Biochemist: This site on an HTH marR-type domain-containing protein mixes greasy helical surfaces with charged side chains and a polar loop. How does a small binder cover the hydrocarbon while satisfying the polar groups around it?

The target is: MNENRETLILDLSASFRKMIRLLQNDINTRFSEHMPYNEFSVLRALFLRSPQMASQIASEVNVTSSHITAVTDRLVRKGFVERKRSNSDRRIVYLEITENGREVTEKLEAVRKEYYKEKFKGWSDQEIEMVLELFGRVL

The starting minibinder, 64 residues long, is: SSEDPLEALMMAFDFFLGMDVDELFDLLDDDDDDDDYDAAYEERMARLQNFQKKLQKYLRKRRQ

Computed backbone of the complex, before any changes:
Amino acid sequence: MNENRETLILDLSASFRKMIRLLQNDINTRFSEHMPYNEFSVLRALFLRSPQMASQIASEVNVTSSHITAVTDRLVRKGFVERKRSNSDRRIVYLEITENGREVTEKLEAVRKEYYKEKFKGWSDQEIEMVLELFGRVL
Amino acid sequence: SSEDPLEALMMAFDFFLGMDVDELFDLLDDDDDDDDYDAAYEERMARLQNFQKKLQKYLRKRRQ
């Protein structure tokens, strides 16, 4: 790989990092009175499929095993999630979204969708699909 | 719907936004010399594989 191509790849990496930080900051600002985005991502996973074990959620969202425990503790304290033990094996603990959790998830999902619509309104469907295809080649 | 290009892009960014960018690039680093297998690495690889499955499922549907 020549030095010009290496420089271009490093510039791409830096630009991608800056973009991700920007998106994270923008979304967290819009979520600021409810929860950080990483808490929302766990809550949304439970909104889509509940009940679940914490390990199932960790494999579906980008949150580590150590973070998932802290996040679920906060969601339980806020009244958005409940912990329940399995009747057949009390070592198994399930997480279940509450009605209040469903309501806040729907509100924040709408906020998130409107943000992305605005942010990427200048992108065509074809450009979006090209970006997703490129992600598929690298990942 | 997962067939909407914008919604699929949002799903891709959900994966990236849930972690530190430096952690993400550590996950994507395929350095065989530094391949110490542990639970943290295994967990990160499982998350990446799950995301890959979702993305490939979307891309196959779009080709239909």

Structural biologist: We can follow that swap by swap, comparing each variant with the baseline, the best design so far. The structures and the changes in binding are all predictions, and none is a measurement.

Biochemist: Take L17I+F51Y+R62K. Binder Leu17 lies against target Leu23, Gln24 and Tyr37, Phe51 against Leu139, and Arg62 pairs with Glu129. Does this variant bind more tightly than the start?

Structural biologist: Yes, it is predicted to, and it becomes the baseline. All three positions keep their partners, and Lys62 adds packing against target Glu129. A backbone hydrogen bond to target Gln24 goes, as does binder Asp14's salt bridge to target Arg44, so the contacts don't readily explain the gain.

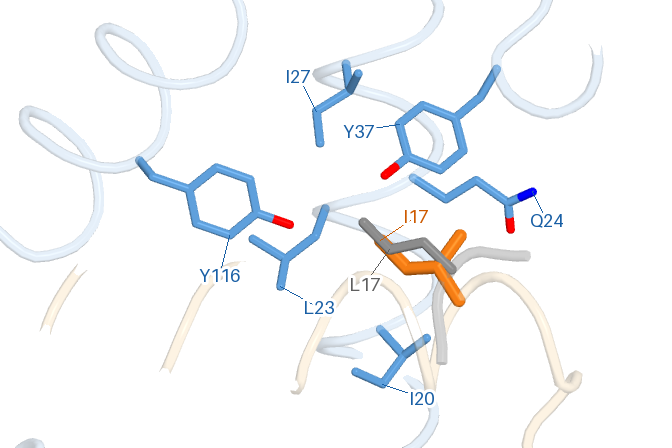
L17I near target Leu23, Gln24 and Tyr37, with the old side chain gray, the new one orange and target residues blue. These views use one predicted model apiece and draw its polar contacts as dashes; some don't hold up in repeat predictions, and the text doesn't count them.

Biochemist: Binder Arg47 hydrogen-bonds to the backbone of target Val61 and rests on Asn62, in the loop. Is binding better after R47I?

Structural biologist: No, it's predicted to be far worse. Isoleucine still meets Asn62, but its side chain cannot hydrogen-bond, and binder Leu9 and Phe16 lose some hydrophobic contacts. In this background, the swap may shift how the whole binder sits.

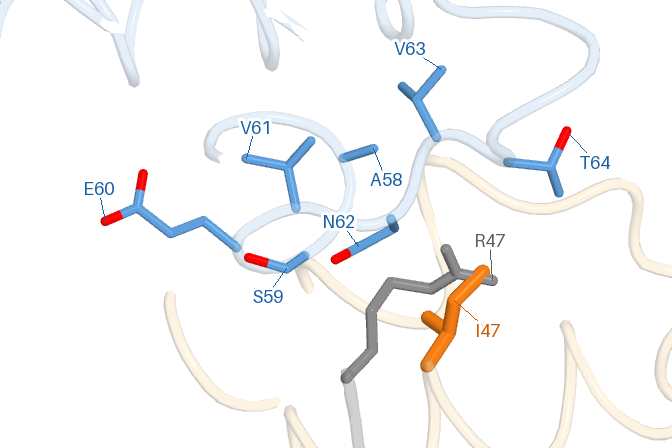
R47I beside target Val61, Asn62, Val63 and Thr64.

Biochemist: Binder Asn50 hydrogen-bonds to the backbone of target Ser59. Is N50D positive, negative or null for affinity?

Structural biologist: Strongly negative in the prediction, with no reliable bound arrangement. Aspartate lacks the amide's hydrogen-bond donor, and its charge may be unwelcome near target Glu60.

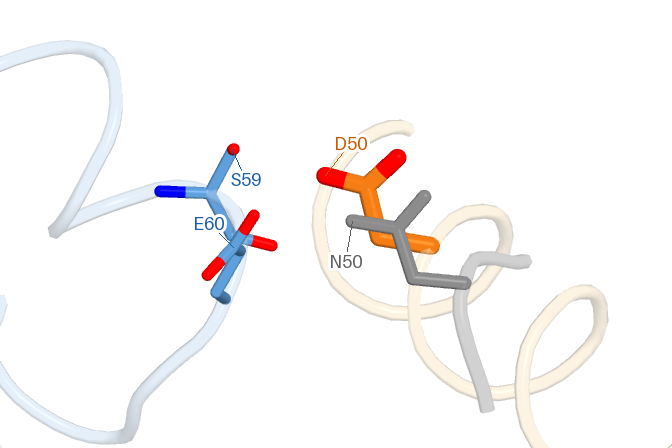
N50D laid onto the baseline pose, beside target Ser59 and Glu60.

Biochemist: In I17V+Y58F+K62L, the old Ile17 touches target Leu23, Gln24 and Tyr37, Tyr58 touches Leu132, and Lys62 pairs with Glu129. Does it bind more tightly?

Structural biologist: No, predicted binding is much weaker, and no convincing complex emerges. The swaps remove a carbon, a hydroxyl and a charge together, so I can't assign the blame.

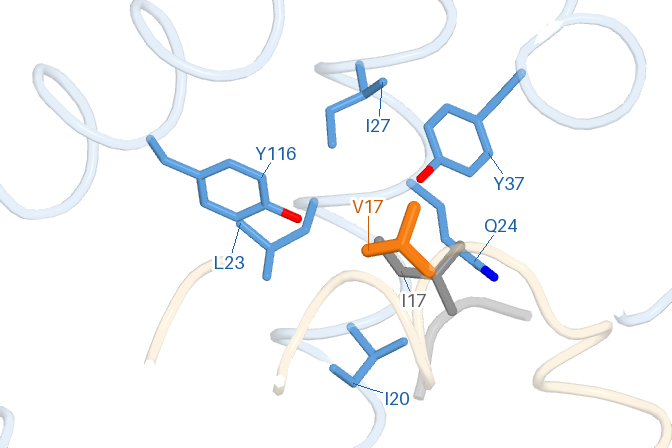
I17V among target Leu23, Gln24 and Tyr37.

Biochemist: Binder Ala8 only grazes target Leu132. Is binding better after A8W, or not?

Structural biologist: Not; it's computed to be worse. Tryptophan does lie on Leu132, but other contacts go, including binder Leu6 with target Tyr116 and binder Glu7 with target Lys113. The bulky ring may nudge the first helix out of place.

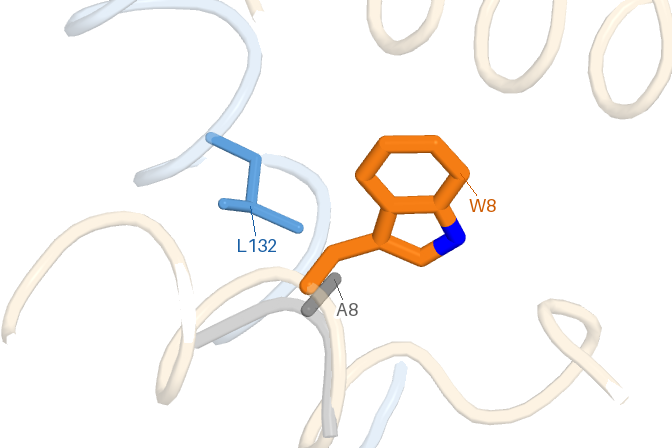
A8W next to target Leu132.

Biochemist: Binder Tyr51 rests on target Leu139. How do you rate Y51M?

Structural biologist: Very negative, as modelled, and the binder's placement becomes uncertain. Both phenylalanine and tyrosine make this contact, so a flat ring may supply support that flexible methionine cannot.

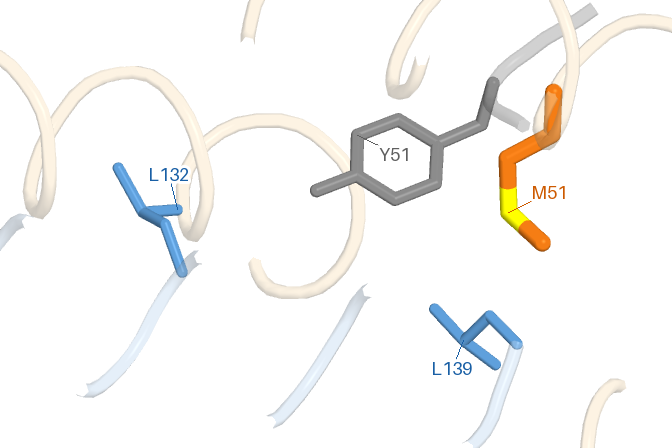
Y51M superimposed on the baseline pose, with target Leu132 and Leu139.

Biochemist: Binder Phe13 nestles among target Met19, Ile20, Leu23, Tyr116 and Phe120. Binder Arg47 holds the loop, and Leu59 meets target Leu132 and Glu133. Does F13A+R47K+L59M tighten binding?

Structural biologist: No, it's predicted to weaken it greatly, leaving no trustworthy pose. Alanine would vacate a broad hydrophobic pocket, a plausible cause, though the other swaps may contribute.

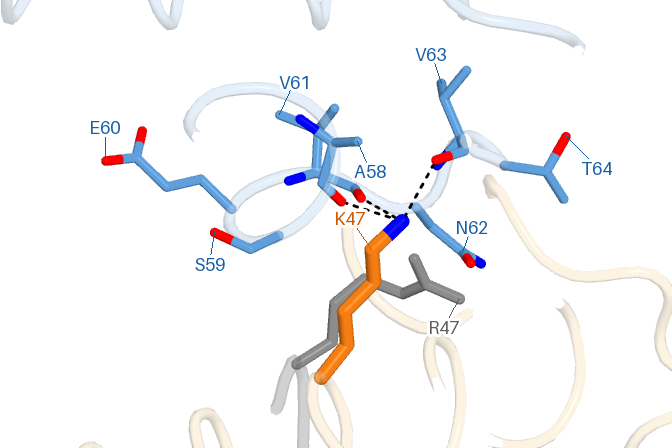
R47K by target Val61 and Asn62.

Biochemist: F13I+Q56H+L59Y changes that same Phe13 and Leu59, plus binder Gln56, which brushes target Gly136. Is binding better?

Structural biologist: It's far worse in the model, with no dependable contacts to inspect. Isoleucine may fill the ring's pocket poorly, or tyrosine may crowd the target helix; neither is isolated.

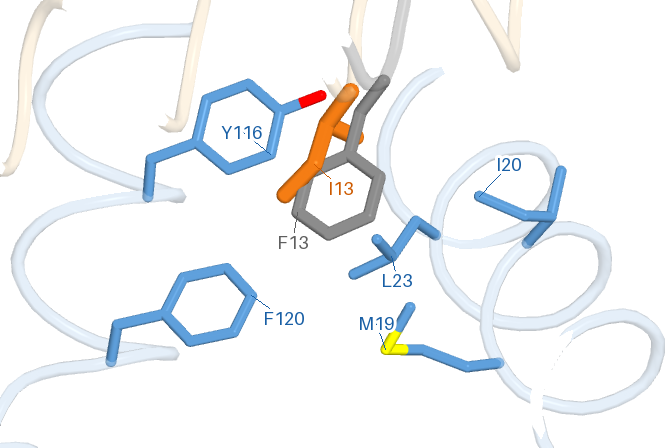
F13I amid target Met19, Ile20, Leu23, Tyr116 and Phe120.

Biochemist: Rate F15R+F25D+E43T. Binder Phe15 has no steady partner here, Phe25 leans on target Arg17, and Glu43 hydrogen-bonds to target Ser65.

Structural biologist: Heavily negative, by prediction, and no clear docking survives. Replacing two aromatics with charges could disturb the binder's own packing, and threonine may be too short to reach Ser65.

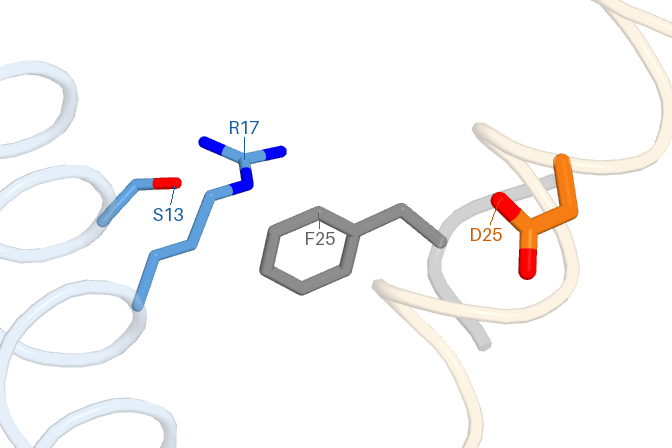
F25D placed on the baseline pose, near target Ser13 and Arg17.

Biochemist: Binder Glu23, on the second helix, makes no lasting target contact. Does the E23I variant bind more tightly?

Structural biologist: Yes, modelled binding is tighter, and this is the new baseline. Ile23 has no steady partner either, but neighboring binder Leu24 now reaches target Leu139. The effect is presumably indirect, perhaps through how that helix settles.

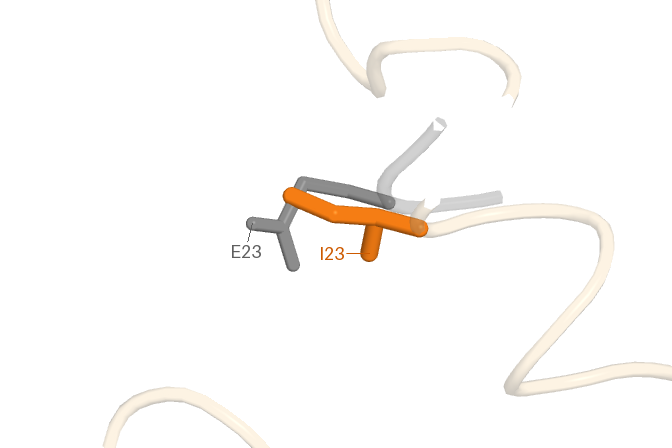
E23I, with no target residue close enough to draw.

Biochemist: Binder Asp29 sits in a loop without a regular partner, Leu55 covers target Leu132, Phe135 and Gly136, and Lys62 pairs with target Glu129. Is D29F+L55F+K62L better?

Structural biologist: No, the prediction is much worse and gives no credible complex. Phenylalanine may be too large for Leu55's place, and leucine cannot keep the salt bridge.

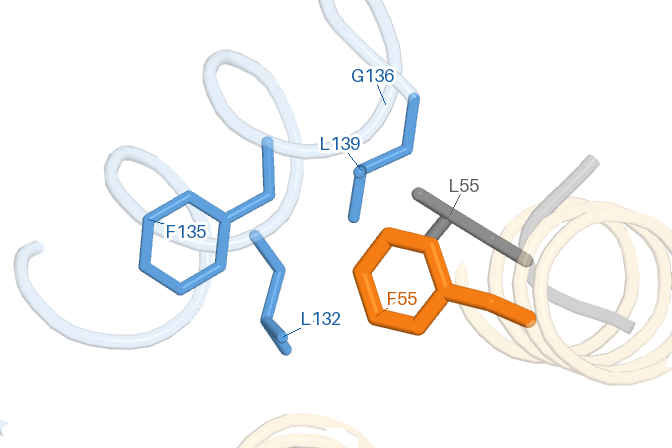
L55F facing target Leu132, Phe135 and Gly136.

Biochemist: Positive, negative or null for A8L+L9F+F25L? Binder Leu9 fits against target Phe120, Trp123 and Ile128, while Ala8 and Phe25 just skim target Leu132 and Ser13, respectively.

Structural biologist: The computed effect is sharply negative. Phe9 keeps those partners and adds target Val131, while the new leucines gain nothing. Binder Pro5 loses target Asp125, Ile128 and Glu129, suggesting that extra bulk displaces the start of the first helix.

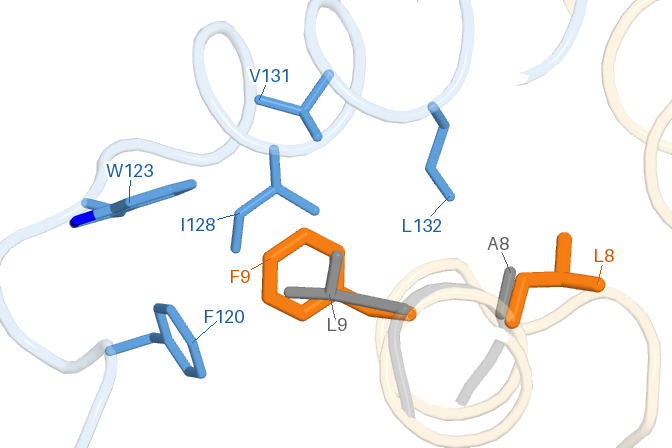
L9F and A8L with target Phe120, Trp123, Ile128, Val131 and Leu132.

Biochemist: Binder Leu6 touches target Tyr116 and Lys117, Arg47 touches Asn62, and Leu55 the patch around Phe135. Does L6F+R47I+L55F bind more tightly?

Structural biologist: No, expected binding is far weaker, and the pose is unresolved. L55F again accompanies a large loss, but R47I has already hurt alone, so either could be responsible.

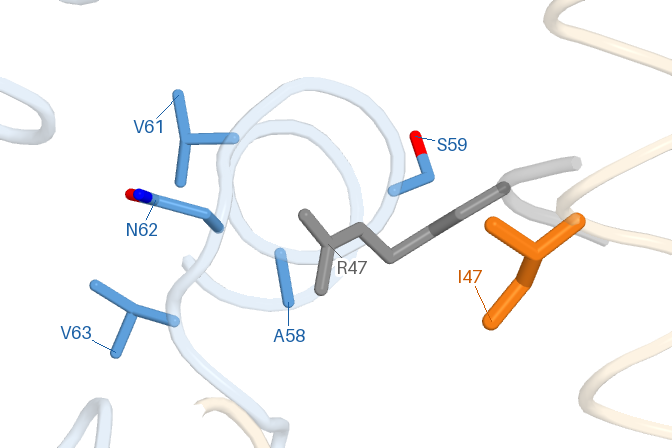
R47I overlaid on the baseline pose, near target Val61, Asn62 and Val63.

Biochemist: Now G18L+R47I+R60E. Binder Gly18 scarcely reaches target Asn62, Arg47 rests on it, and Arg60 has no stable target contact. Is binding better, or not?

Structural biologist: Better, yes, in the prediction, and all three swaps join the baseline. Leu18 spans target Tyr37, Asn38 and Asn62, while Ile47 lies along Asn62, Val63 and Thr64. Binder Asp14 gains hydrogen bonds to target Tyr116, and binder Glu60 stays unengaged. Leu18 may seat the loop so that isoleucine now suits it, but no swap can take the credit alone.

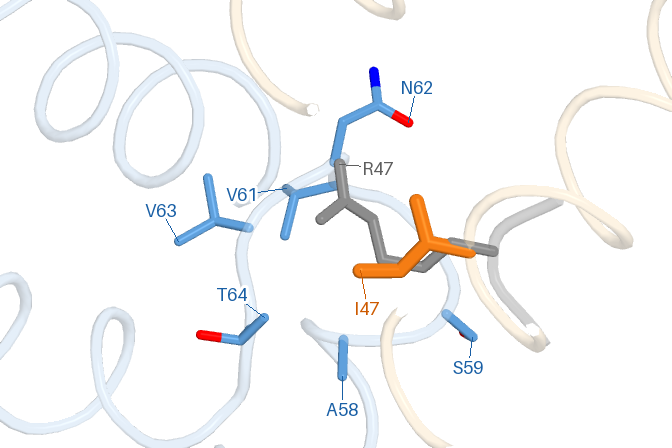
R47I alongside target Asn62, Val63 and Thr64.

Biochemist: Rate P5S+V21I+R44S. Binder Pro5 meets target Asp125, Ile128 and Glu129; Val21 meets target Phe16, Arg17 and Ile20; and binder Arg44 meets target Thr64.

Structural biologist: Negative for predicted affinity. Ser5 trades proline's packing for a hydrogen bond to Glu129, Ile21 exchanges target Phe16 for Arg21, and Ser44 hardly reaches Thr64. The lost packing probably outweighs the new bond.

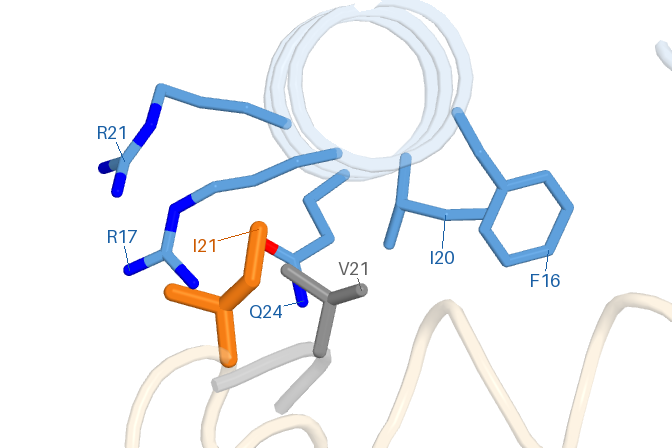
V21I near target Phe16, Arg17, Ile20 and Arg21.

Biochemist: In this baseline, binder Leu6 lies against target Lys117. Does L6F alone bind more tightly?

Structural biologist: No, computed binding is essentially unchanged, so leucine stays. The ring adds contact with target Tyr116, apparently without net benefit.

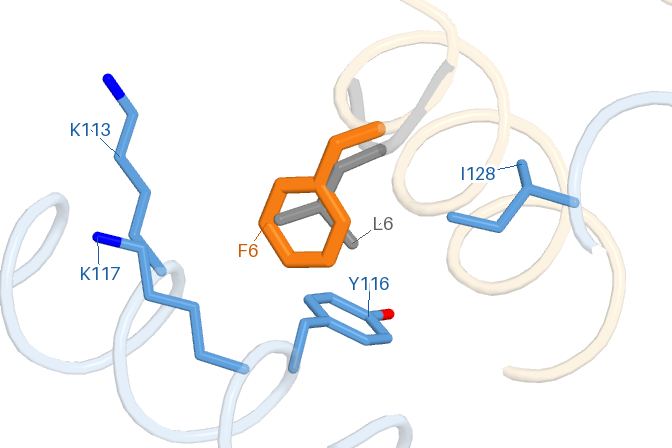
L6F beside target Tyr116 and Lys117.

Biochemist: And is L6F+Y58K+K62L better? Besides Leu6 on target Lys117, binder Tyr58 covers target Leu132 and hydrogen-bonds to Glu129, which also pairs with binder Lys62.

Structural biologist: It's predicted to be far worse. Phe6 again adds Tyr116, but Lys58 finds no steady partner and Leu62 touches Glu129 without a salt bridge. Since L6F alone is neutral, the loosened grip around Glu129 is the likely cause.

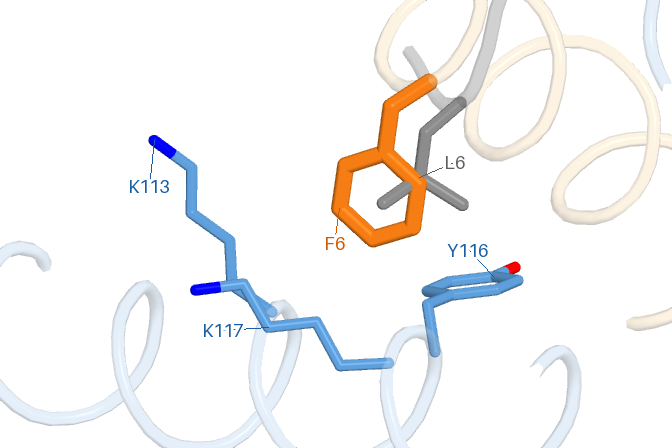
L6F with target Lys113, Tyr116 and Lys117.

Biochemist: How do you rate L18M+L28P+Y58D? Binder Leu18 contacts target Tyr37, Asn38 and Asn62, Leu28 contacts Leu139, and Tyr58 contacts Glu129 and Leu132.

Structural biologist: Deeply negative in the model, which can't place the binder with confidence. Proline could distort the second helix, and Asp58 could repel target Glu129, though these effects aren't separated.

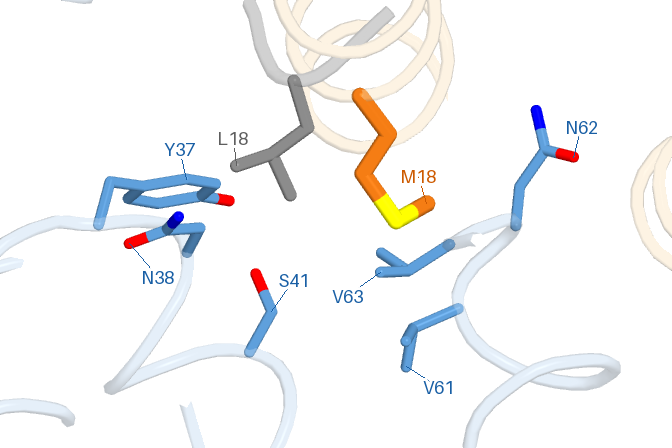
L18M among target Tyr37, Asn38 and Asn62.

Biochemist: Binder Val21 sits on target Phe16, Arg17 and Ile20, Gln52 hydrogen-bonds to the backbone of Leu139, and Arg63 pairs with Glu133. Does V21I+Q52A+R63K bind more tightly?

Structural biologist: No, predicted binding is about the same, and the baseline stands. Ile21 adds target Arg21, Ala52 keeps only packing on Leu139, and Lys63 loses the salt bridge. Those polar links may matter little, or the added packing may offset them.

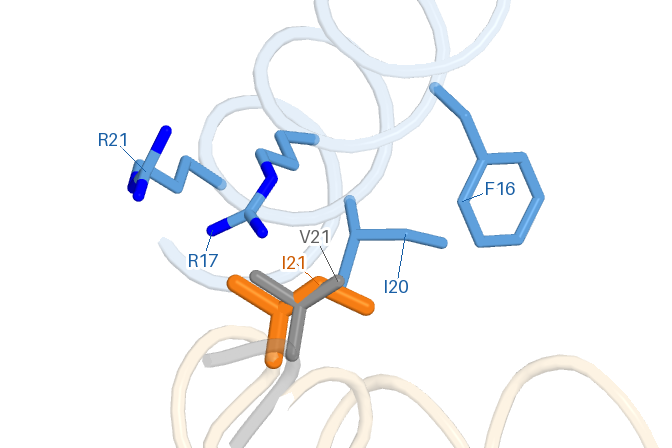
V21I against target Phe16, Arg17, Ile20 and Arg21.

Biochemist: Which design is best overall?

Structural biologist: The one carrying L17I+G18L+E23I+R47I+F51Y+R60E+R62K. It is predicted to bind far better than the start, with a confidently modelled interface.

Its sequence is: SSEDPLEALMMAFDFFILMDVDILFDLLDDDDDDDDYDAAYEERMAILQNYQKKLQKYLEKKRQ

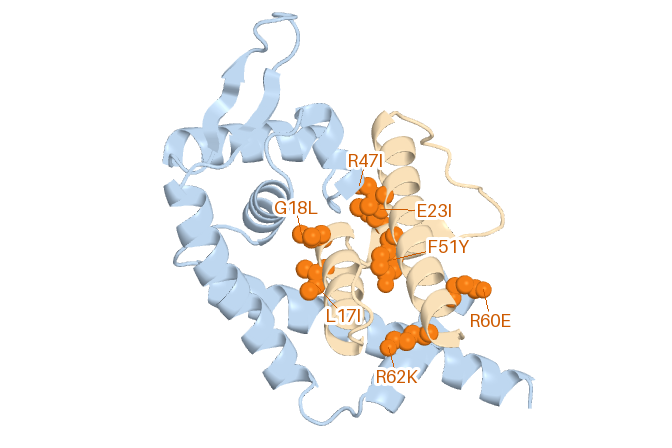
The whole final complex, with the target pale blue, the binder pale orange and side chains that differ from the start as orange spheres.

Biochemist: So what does this target want from a binder?

Structural biologist: The predictions favor a closely fitted hydrophobic face. On the binder's first helix, Leu9 meets target Phe120 and Trp123, and the rings of Phe13 and Phe16 lie between target Ile20 and Phe135. On its third, Leu55, Leu59 and an aromatic at 51 cover the target from Leu132 to Leu139. At the target's Asn62 loop, binder Leu18 and Ile47 are favored as part of a combination, although Ile47 without its companion swaps is harmful.

Around that face, the favored design keeps matched polar groups: binder Asp14 for target Tyr37, Arg112 and Tyr116, Asp22 for target Arg17 and Arg21, a neutral amide at 50 for target Ser59, and Tyr58 with a positive charge at 62 for target Glu129.

The clearest things to avoid are tryptophan at binder position 8, aspartate at 50 and methionine at 51. Shrinking Phe13, enlarging Leu9 or Leu55, and stripping away Glu129's partners also look unfavorable, though only combined swaps support that. Extra contact is no guarantee of a predicted gain, especially when it costs packing elsewhere.